The starting design is a nanobody that sits against a bacterial HEAT repeat domain-containing protein, meeting it with all three CDR loops.

Target sequence: MKFKNAFAPTEDELREWAKDPDAEYPDEMSQDWDLILADFDMAPTLITLACEESPNRKFFISCLYILAGDCVRVGVRKAAIEKVENLFKLVPKDAPKDLQLWIKRSQILFEQPSSYEYQGWGYGDLAYNSDT

Starting nanobody: EVQLVESGGGLVQAGESLRLSCAASGSIEGYFIVGWYRQPPGKQREGVAAIFIGGNAYYAESVKGRFAISKANAKNTVYLQMNSLRPEDTAVYYCKVKIAGESYWGQGTQVTVSS

Predicted structure:
Amino acid sequence: MKFKNAFAPTEDELREWAKDPDAEYPDEMSQDWDLILADFDMAPTLITLACEESPNRKFFISCLYILAGDCVRVGVRKAAIEKVENLFKLVPKDAPKDLQLWIKRSQILFEQPSSYEYQGWGYGDLAYNSDT
Amino acid sequence: EVQLVESGGGLVQAGESLRLSCAASGSIEGYFIVGWYRQPPGKQREGVAAIFIGGNAYYAESVKGRFAISKANAKNTVYLQMNSLRPEDTAVYYCKVKIAGESYWGQGTQVTVSS
Repeated sequence: MKFKNAFAPTEDELREWAKDPDAEYPDEMSQDWDLILADFDMAPTLITLACEESPNRKFFISCLYILAGDCVRVGVRKAAIEKVENLFKLVPKDAPKDLQLWIKRSQILFEQPSSYEYQGWGYGDLAYNSDT
Repeated sequence: EVQLVESGGGLVQAGESLRLSCAASGSIEGYFIVGWYRQPPGKQREGVAAIFIGGNAYYAESVKGRFAISKANAKNTVYLQMNSLRPEDTAVYYCKVKIAGESYWGQGTQVTVSS
């Protein structure tokens, strides 16, 4: 599918993209689209779509890992941490276990910022490494 | 928290070049995105060029081959080289940086390209 604006996709566009198991990232952003979407303005949409069943839902969780990790990557940013902690309130109690794990891992990271590592957080690869 | 000041705008003839500079108040090394946006008269702000943390550069289709983004981390400065300028490039140009999910914007510099 083609996005009207890949820098600011709509929730409906992202939902359509999520349902296509053969979907590719927008050509102009293929390697860095997750960095664009890892934004506080996008975060409620990422949480909503992470809770919906789809082949690509873990991509939205990877964006959430990038967002949380960036609170500590270049120094500890307490205001950003508080914003992420407020996002936890948007996650339903019956949310998928991998999204609940994102909350737990983020809380541990904020208690121990030195545990940050780029592959898991900066690339968001922890979204794909469930230990359940 | 980071302050950005753009400079290098002005009035030029079509086909000429300009180089925009964006001075940051602190280190821009390690920011996920550093980039240039523009707002043409009566239009919404649009992306022009960006450098991502991995070093990849992205350009709007309308400026590919004419504009080049770069950064000098030691100077905390982002540049936009604009070649072969056209009247449709007339806009206020904004520097932006993004870290920890937040975007920080400069106040903009006017570029006017006359025919």

Residues are numbered sequentially along each chain, not by an antibody scheme. Every structure and binding effect here is a computational prediction, and none comes from experiment.

In CDR1, F32 and I33 rest on the target's L35, I36 and neighbouring residues. In CDR2, F52 covers target D32, L35 and I36, while Y58 lies against target F7, E28 and M29. In CDR3, K98 hydrogen-bonds to the target backbone and pairs with target D39, and E102 forms a salt bridge with target K83. This is the first working design, against which substitutions are judged until another replaces it.

What happens when CDR3 takes G101E and E102D?

Prediction: Binding is reduced, and the starting design stays. Previously, G101 made a backbone hydrogen bond with target F40, and E102 reached target K83. The variant cannot be placed reliably on the target, so its contacts cannot explain the loss or assign it to either substitution.

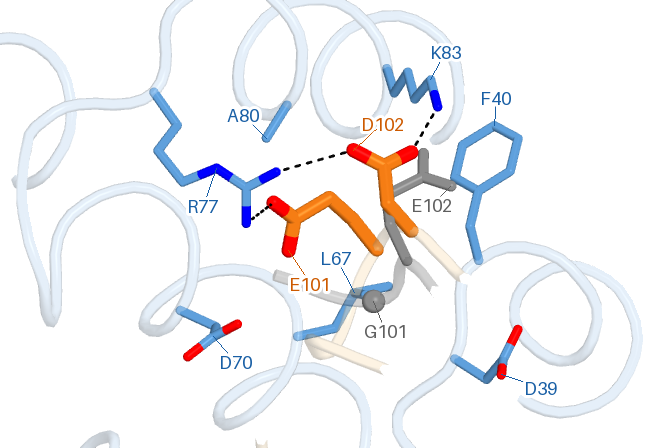
G101E and E102D near target F40 and K83, with old side chains in gray, new ones in orange and target residues in blue. Each close-up shows one of several predicted models, with close polar atoms joined by dashes; the text counts only contacts that most of the models share.

How does F52I in CDR2 fare?

Prediction: Binding is improved, and F52I enters the working design. Isoleucine keeps the ring's contacts with target D32 and L35, though in this model it misses I36. Elsewhere, binder Y37 meets target F7 and binder K96 pairs with target D39, while some contacts around target D70 and R73 lapse. A smaller hydrophobic side chain may let the nanobody settle more comfortably.

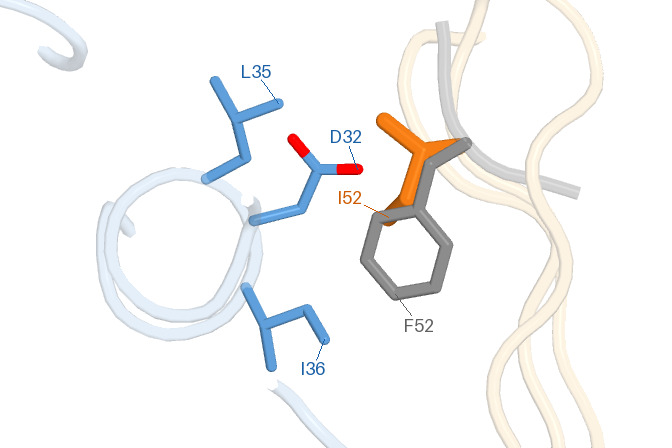
F52I beside target D32, L35 and I36.

What about Y59R in CDR2 with A100V in CDR3?

Prediction: Affinity falls, and neither is kept. Position 59 only grazes the target with either side chain. V100 adds target R77 to alanine's contact with D70, but binder I99 loses R77, and binder F32 loses target D70 and R73. The branched valine may displace its neighbours, although Y59R could also contribute.

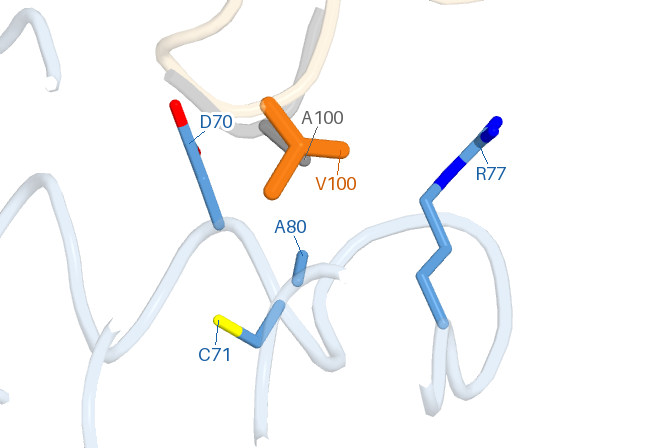
A100V among target D70, C71, R77 and A80.

What does G101I do in CDR3?

Prediction: Binding is essentially unchanged, so glycine stays. Isoleucine preserves the backbone bond to target F40 and adds packing against target F40, L67, A80, K83 and V84. Meanwhile, binder K98 gives up its bond to the backbone of target I36 and its packing on D39. There is evidently room for a hydrophobic side chain, but losses nearby may cancel the benefit.

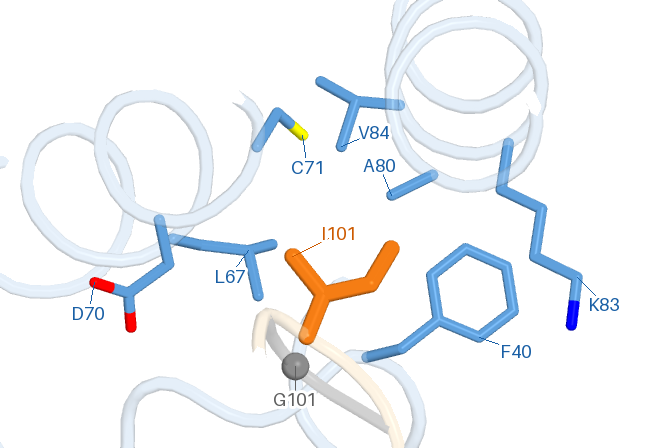
G101I with target F40, L67, A80, K83 and V84.

Where do I33M in CDR1 and S103N in CDR3 lead?

Prediction: Affinity rises sharply, and both join the working design. Methionine rests on target I36, as isoleucine did. Serine hydrogen-bonded to target D39, whereas the longer asparagine bonds to both D39 and D41 and packs against D39. An amide is a good hydrogen-bond donor for carboxylates, which plausibly explains some of the gain, but the two substitutions cannot be separated.

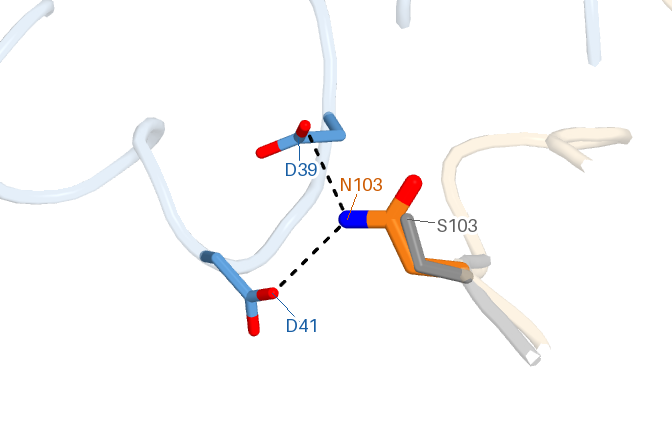
S103N beside target D39 and D41.

Suppose M33V, N56T and E102V arrive together?

Prediction: The set is expected to impair binding and is dropped. V33 scarcely reaches target I36, where methionine packed, and T56 loses asparagine's hydrogen bond to target D32. V102 stays on target F40 but cannot form the salt bridge to K83. Each shorter side chain surrenders something, and this step alone cannot say which loss matters.

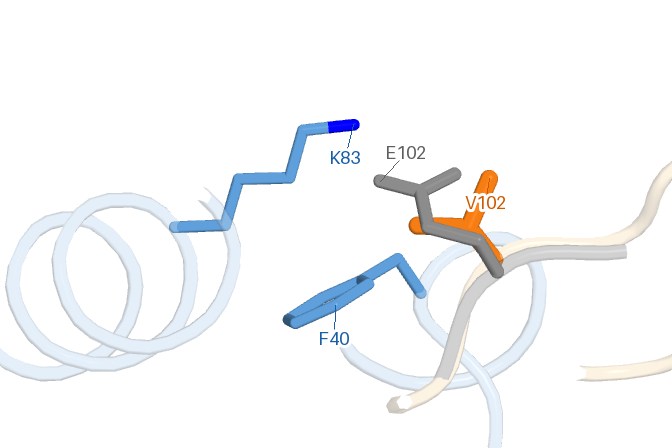
E102V near target F40 and K83.

And if F32L and I99L are combined with E102V?

Prediction: Binding is improved, and all three are carried forward. L32 holds target L35 and D70 but lets go of I66, and L99 lies on target R77 as isoleucine did. V102 again keeps target F40 without K83, while binder K98 regains a salt bridge to target D39. No single substitution earns the credit, but the bridge to K83 appears dispensable.

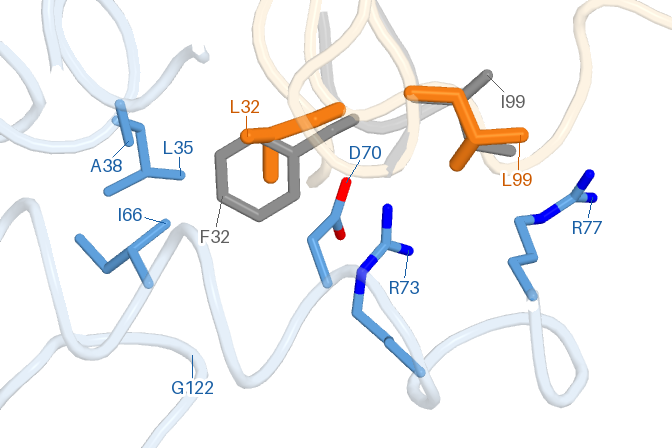
F32L and I99L with target L35, I66, D70, R73 and R77.

Does I52L make a difference?

Prediction: Affinity holds about level, and isoleucine remains. In the current working design, I52 touches target D32, L35 and I36, and leucine keeps the latter two. This greasy patch seems to accept either shape of medium-sized aliphatic side chain.

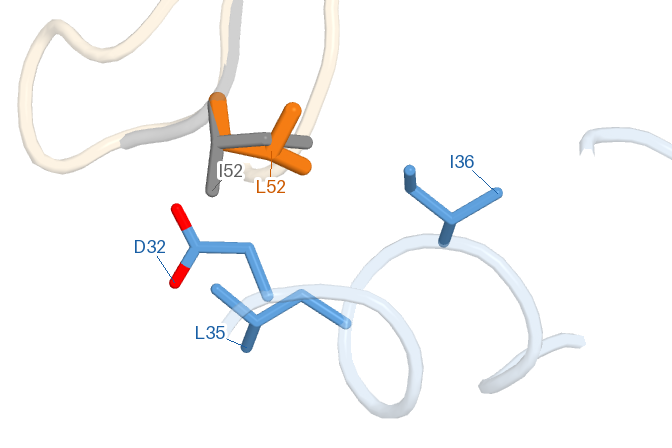
I52L next to target D32, L35 and I36.

What follows from A100N in CDR3?

Prediction: Binding is greatly reduced, so alanine stays. Asparagine has the same backbone bond to target D70 and the same packing on R77. The damage shows elsewhere, as binder L32 leaves target L35 and D70, and binder I52 leaves target L35. A larger residue here probably shifts the other loops, which fits the loss of binder F32's contacts in the variant carrying A100V.

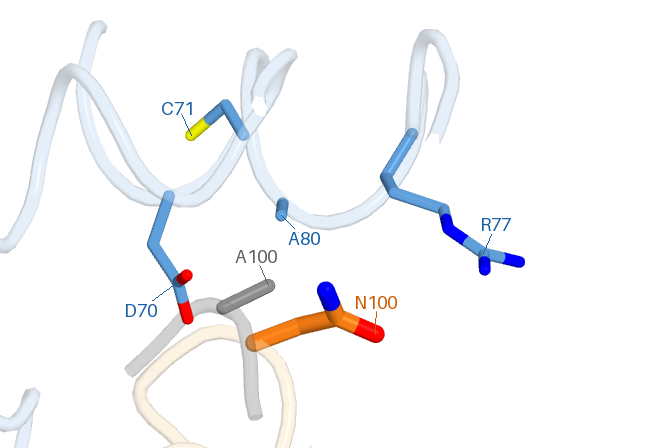
A100N among target D70, C71, R77 and A80.

How does the interface respond to K98V?

Prediction: Affinity falls, and lysine is retained. Its long side chain ends in a charged amine, well suited to the backbone carbonyls of target L35, I36 and A38 and the carboxylate of D39. Valine has neither the reach nor the charge, and merely brushes target A38 and D39. Binder N103 also loses its bond to target D39, and binder M33 parts from target I36.

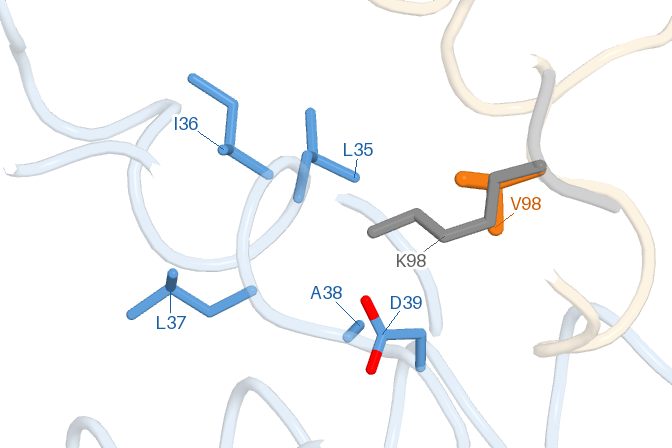
K98V beside the target stretch from L35 to D39.

What comes of N56H, V102G and N103Y?

Prediction: The combination is expected to diminish binding severely and is set aside. It replaces the binder residues that bonded to target D32, packed on F40, and linked D39 with D41, respectively. No dependable binding mode emerges, so the new contacts and each substitution's share remain unknown.

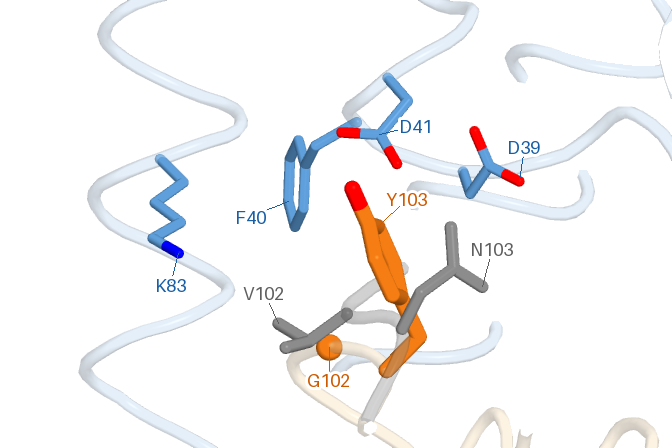
N103Y and V102G, overlaid on the earlier design's pose, near target D39, F40, D41 and K83.

What is the effect of G30D in CDR1?

Prediction: Binding is much the same, and glycine is kept. The hydrogen bond to target R73 comes from the binder's backbone, so it survives the substitution. Aspartate adds a contact with target V74, to no evident benefit.

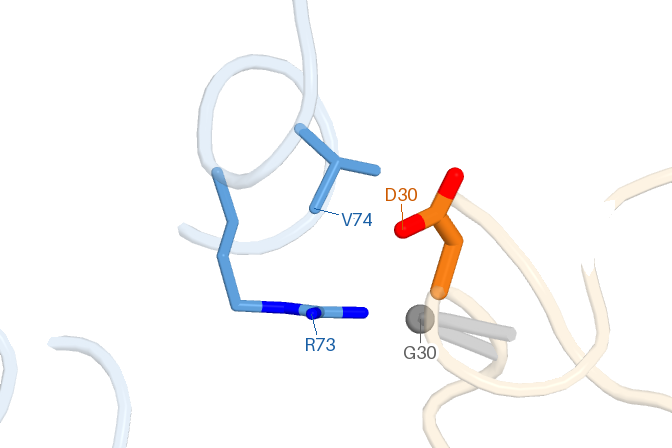
G30D near target R73 and V74.

What if CDR1 takes L32H?

Prediction: Binding is reduced, and leucine stays. Histidine still packs on target L35 and D70, and even adds a hydrogen bond to the L35 backbone. The contacts therefore do not explain the loss. One possibility is that burying a polar ring costs more than the new bond repays.

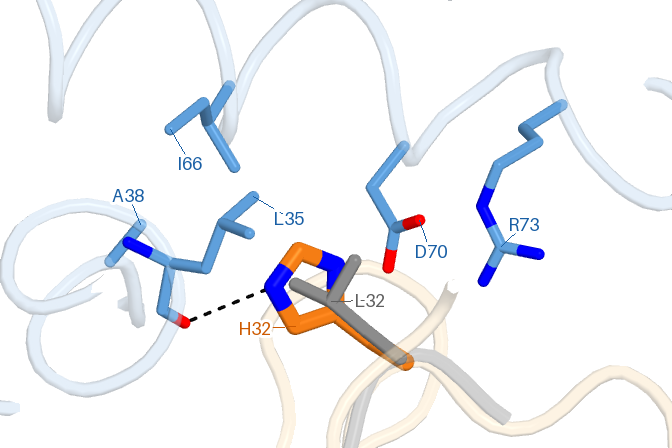
L32H with target L35, I66, D70 and R73.

How do I52W, Y58N and A100E fare as a group?

Prediction: Affinity drops steeply, and none is adopted. Before, I52 covered target L35 and I36, Y58 spread over target F7, M29, D32 and I36, and A100 bonded to target D70. The variant has no trustworthy placement to inspect. Bulk at 52, lost packing at 58 and a larger, acidic residue beside target D70 are all possible causes.

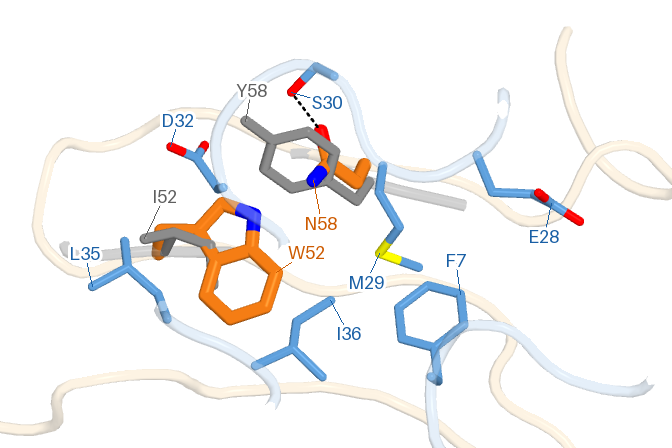
Y58N and I52W near target F7, M29, D32, L35 and I36.

What happens with Y58K and V102E?

Prediction: Binding is about unchanged, and the working design stands. Lysine keeps tyrosine's packing on target F7, M29 and D32 but loses I36. It also bonds to target S30 and the M29 backbone, and forms a salt bridge with D32. E102 restores the bridge to target K83. Charged pairs must shed water to form, which may explain the lack of gain, though opposing effects could also be cancelling.

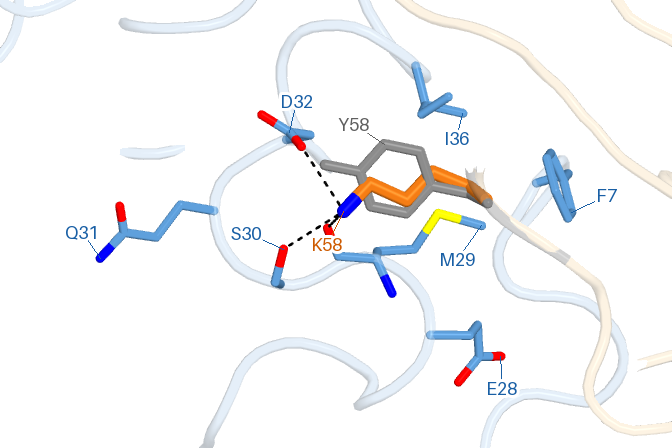
Y58K with target F7, M29, S30, D32 and I36.

Where do L32D, I52N and L99Y leave the design?

Prediction: Binding is strongly impaired, and all are discarded. The binder's new aspartate pairs with target R73 but sits close to the like charge of target D70 and abandons L35. N52 trades its packing for a hydrogen bond to target D32, while Y99 keeps target R77 and adds a bond to it. Charge repulsion and the uncovering of target L35 and I36 are likely contributors, though neither is isolated.

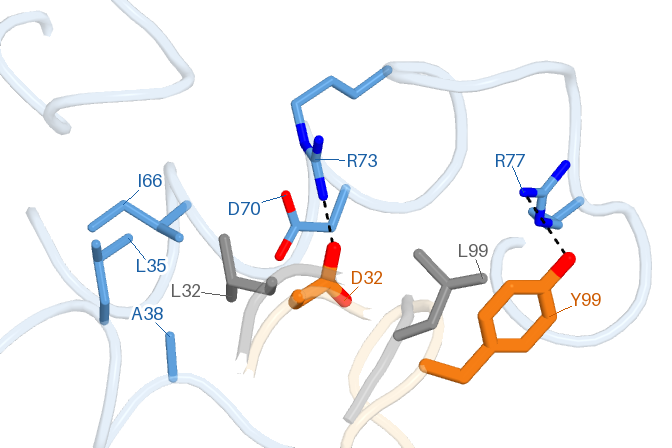
L32D and L99Y near target L35, D70, R73 and R77.

What does K98L do?

Prediction: Affinity falls, so lysine stays. Leucine packs against target D39 but loses the salt bridge and the bonds to the backbone of target L35, I36 and A38. Binder I52 also slips off target L35. Together with K98V, this suggests that packing cannot stand in for the amine.

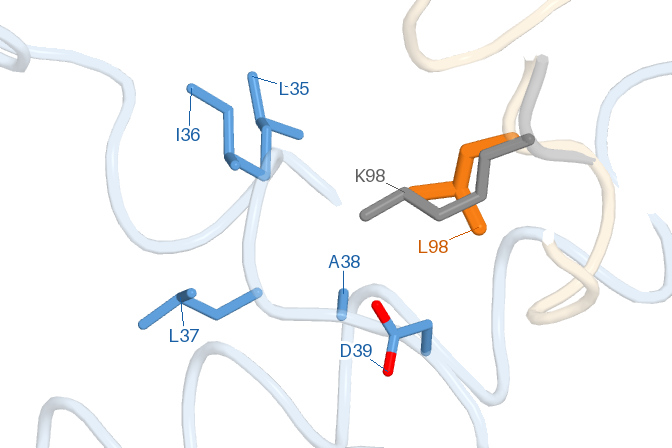
K98L beside target L35, I36, A38 and D39.

The best design overall carries F32L, I33M, F52I, I99L, E102V and S103N. Its interface is modelled with confidence, and its predicted binding is greatly improved over the start.

Final nanobody: EVQLVESGGGLVQAGESLRLSCAASGSIEGYLMVGWYRQPPGKQREGVAAIIIGGNAYYAESVKGRFAISKANAKNTVYLQMNSLRPEDTAVYYCKVKLAGVNYWGQGTQVTVSS

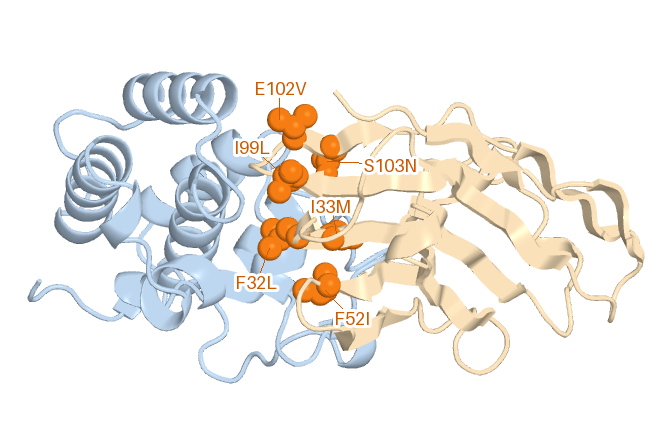
The whole final complex, with the target in pale blue, the binder in pale orange and the side chains that differ from the start as orange spheres.

So what does this target want from a binder? The predictions favor lysine at binder position 98, engaging the target backbone around L35 to A38 and the charge of D39, with a small alanine at 100. Over target L35 and I36, they favor moderate hydrophobic side chains: leucine at 32, methionine at 33, and isoleucine or leucine at 52. They also favor asparagine at 103 for target D39 and D41, although it and M33 gain only as a tested pair, and L32 only as part of a group.

The best design also keeps N56 bonded to target D32, Y58 across target F7 and M29, and L99 on target R77. Positions 30 and 101 bond through their backbones and tolerate the single substitutions tried, while 102 can pack on target F40 without a salt bridge. The predictions argue against aliphatic residues at 98, larger ones at 100 and polar ones at 32, and they give little reason to add a hydrogen bond or salt bridge at the expense of hydrophobic packing.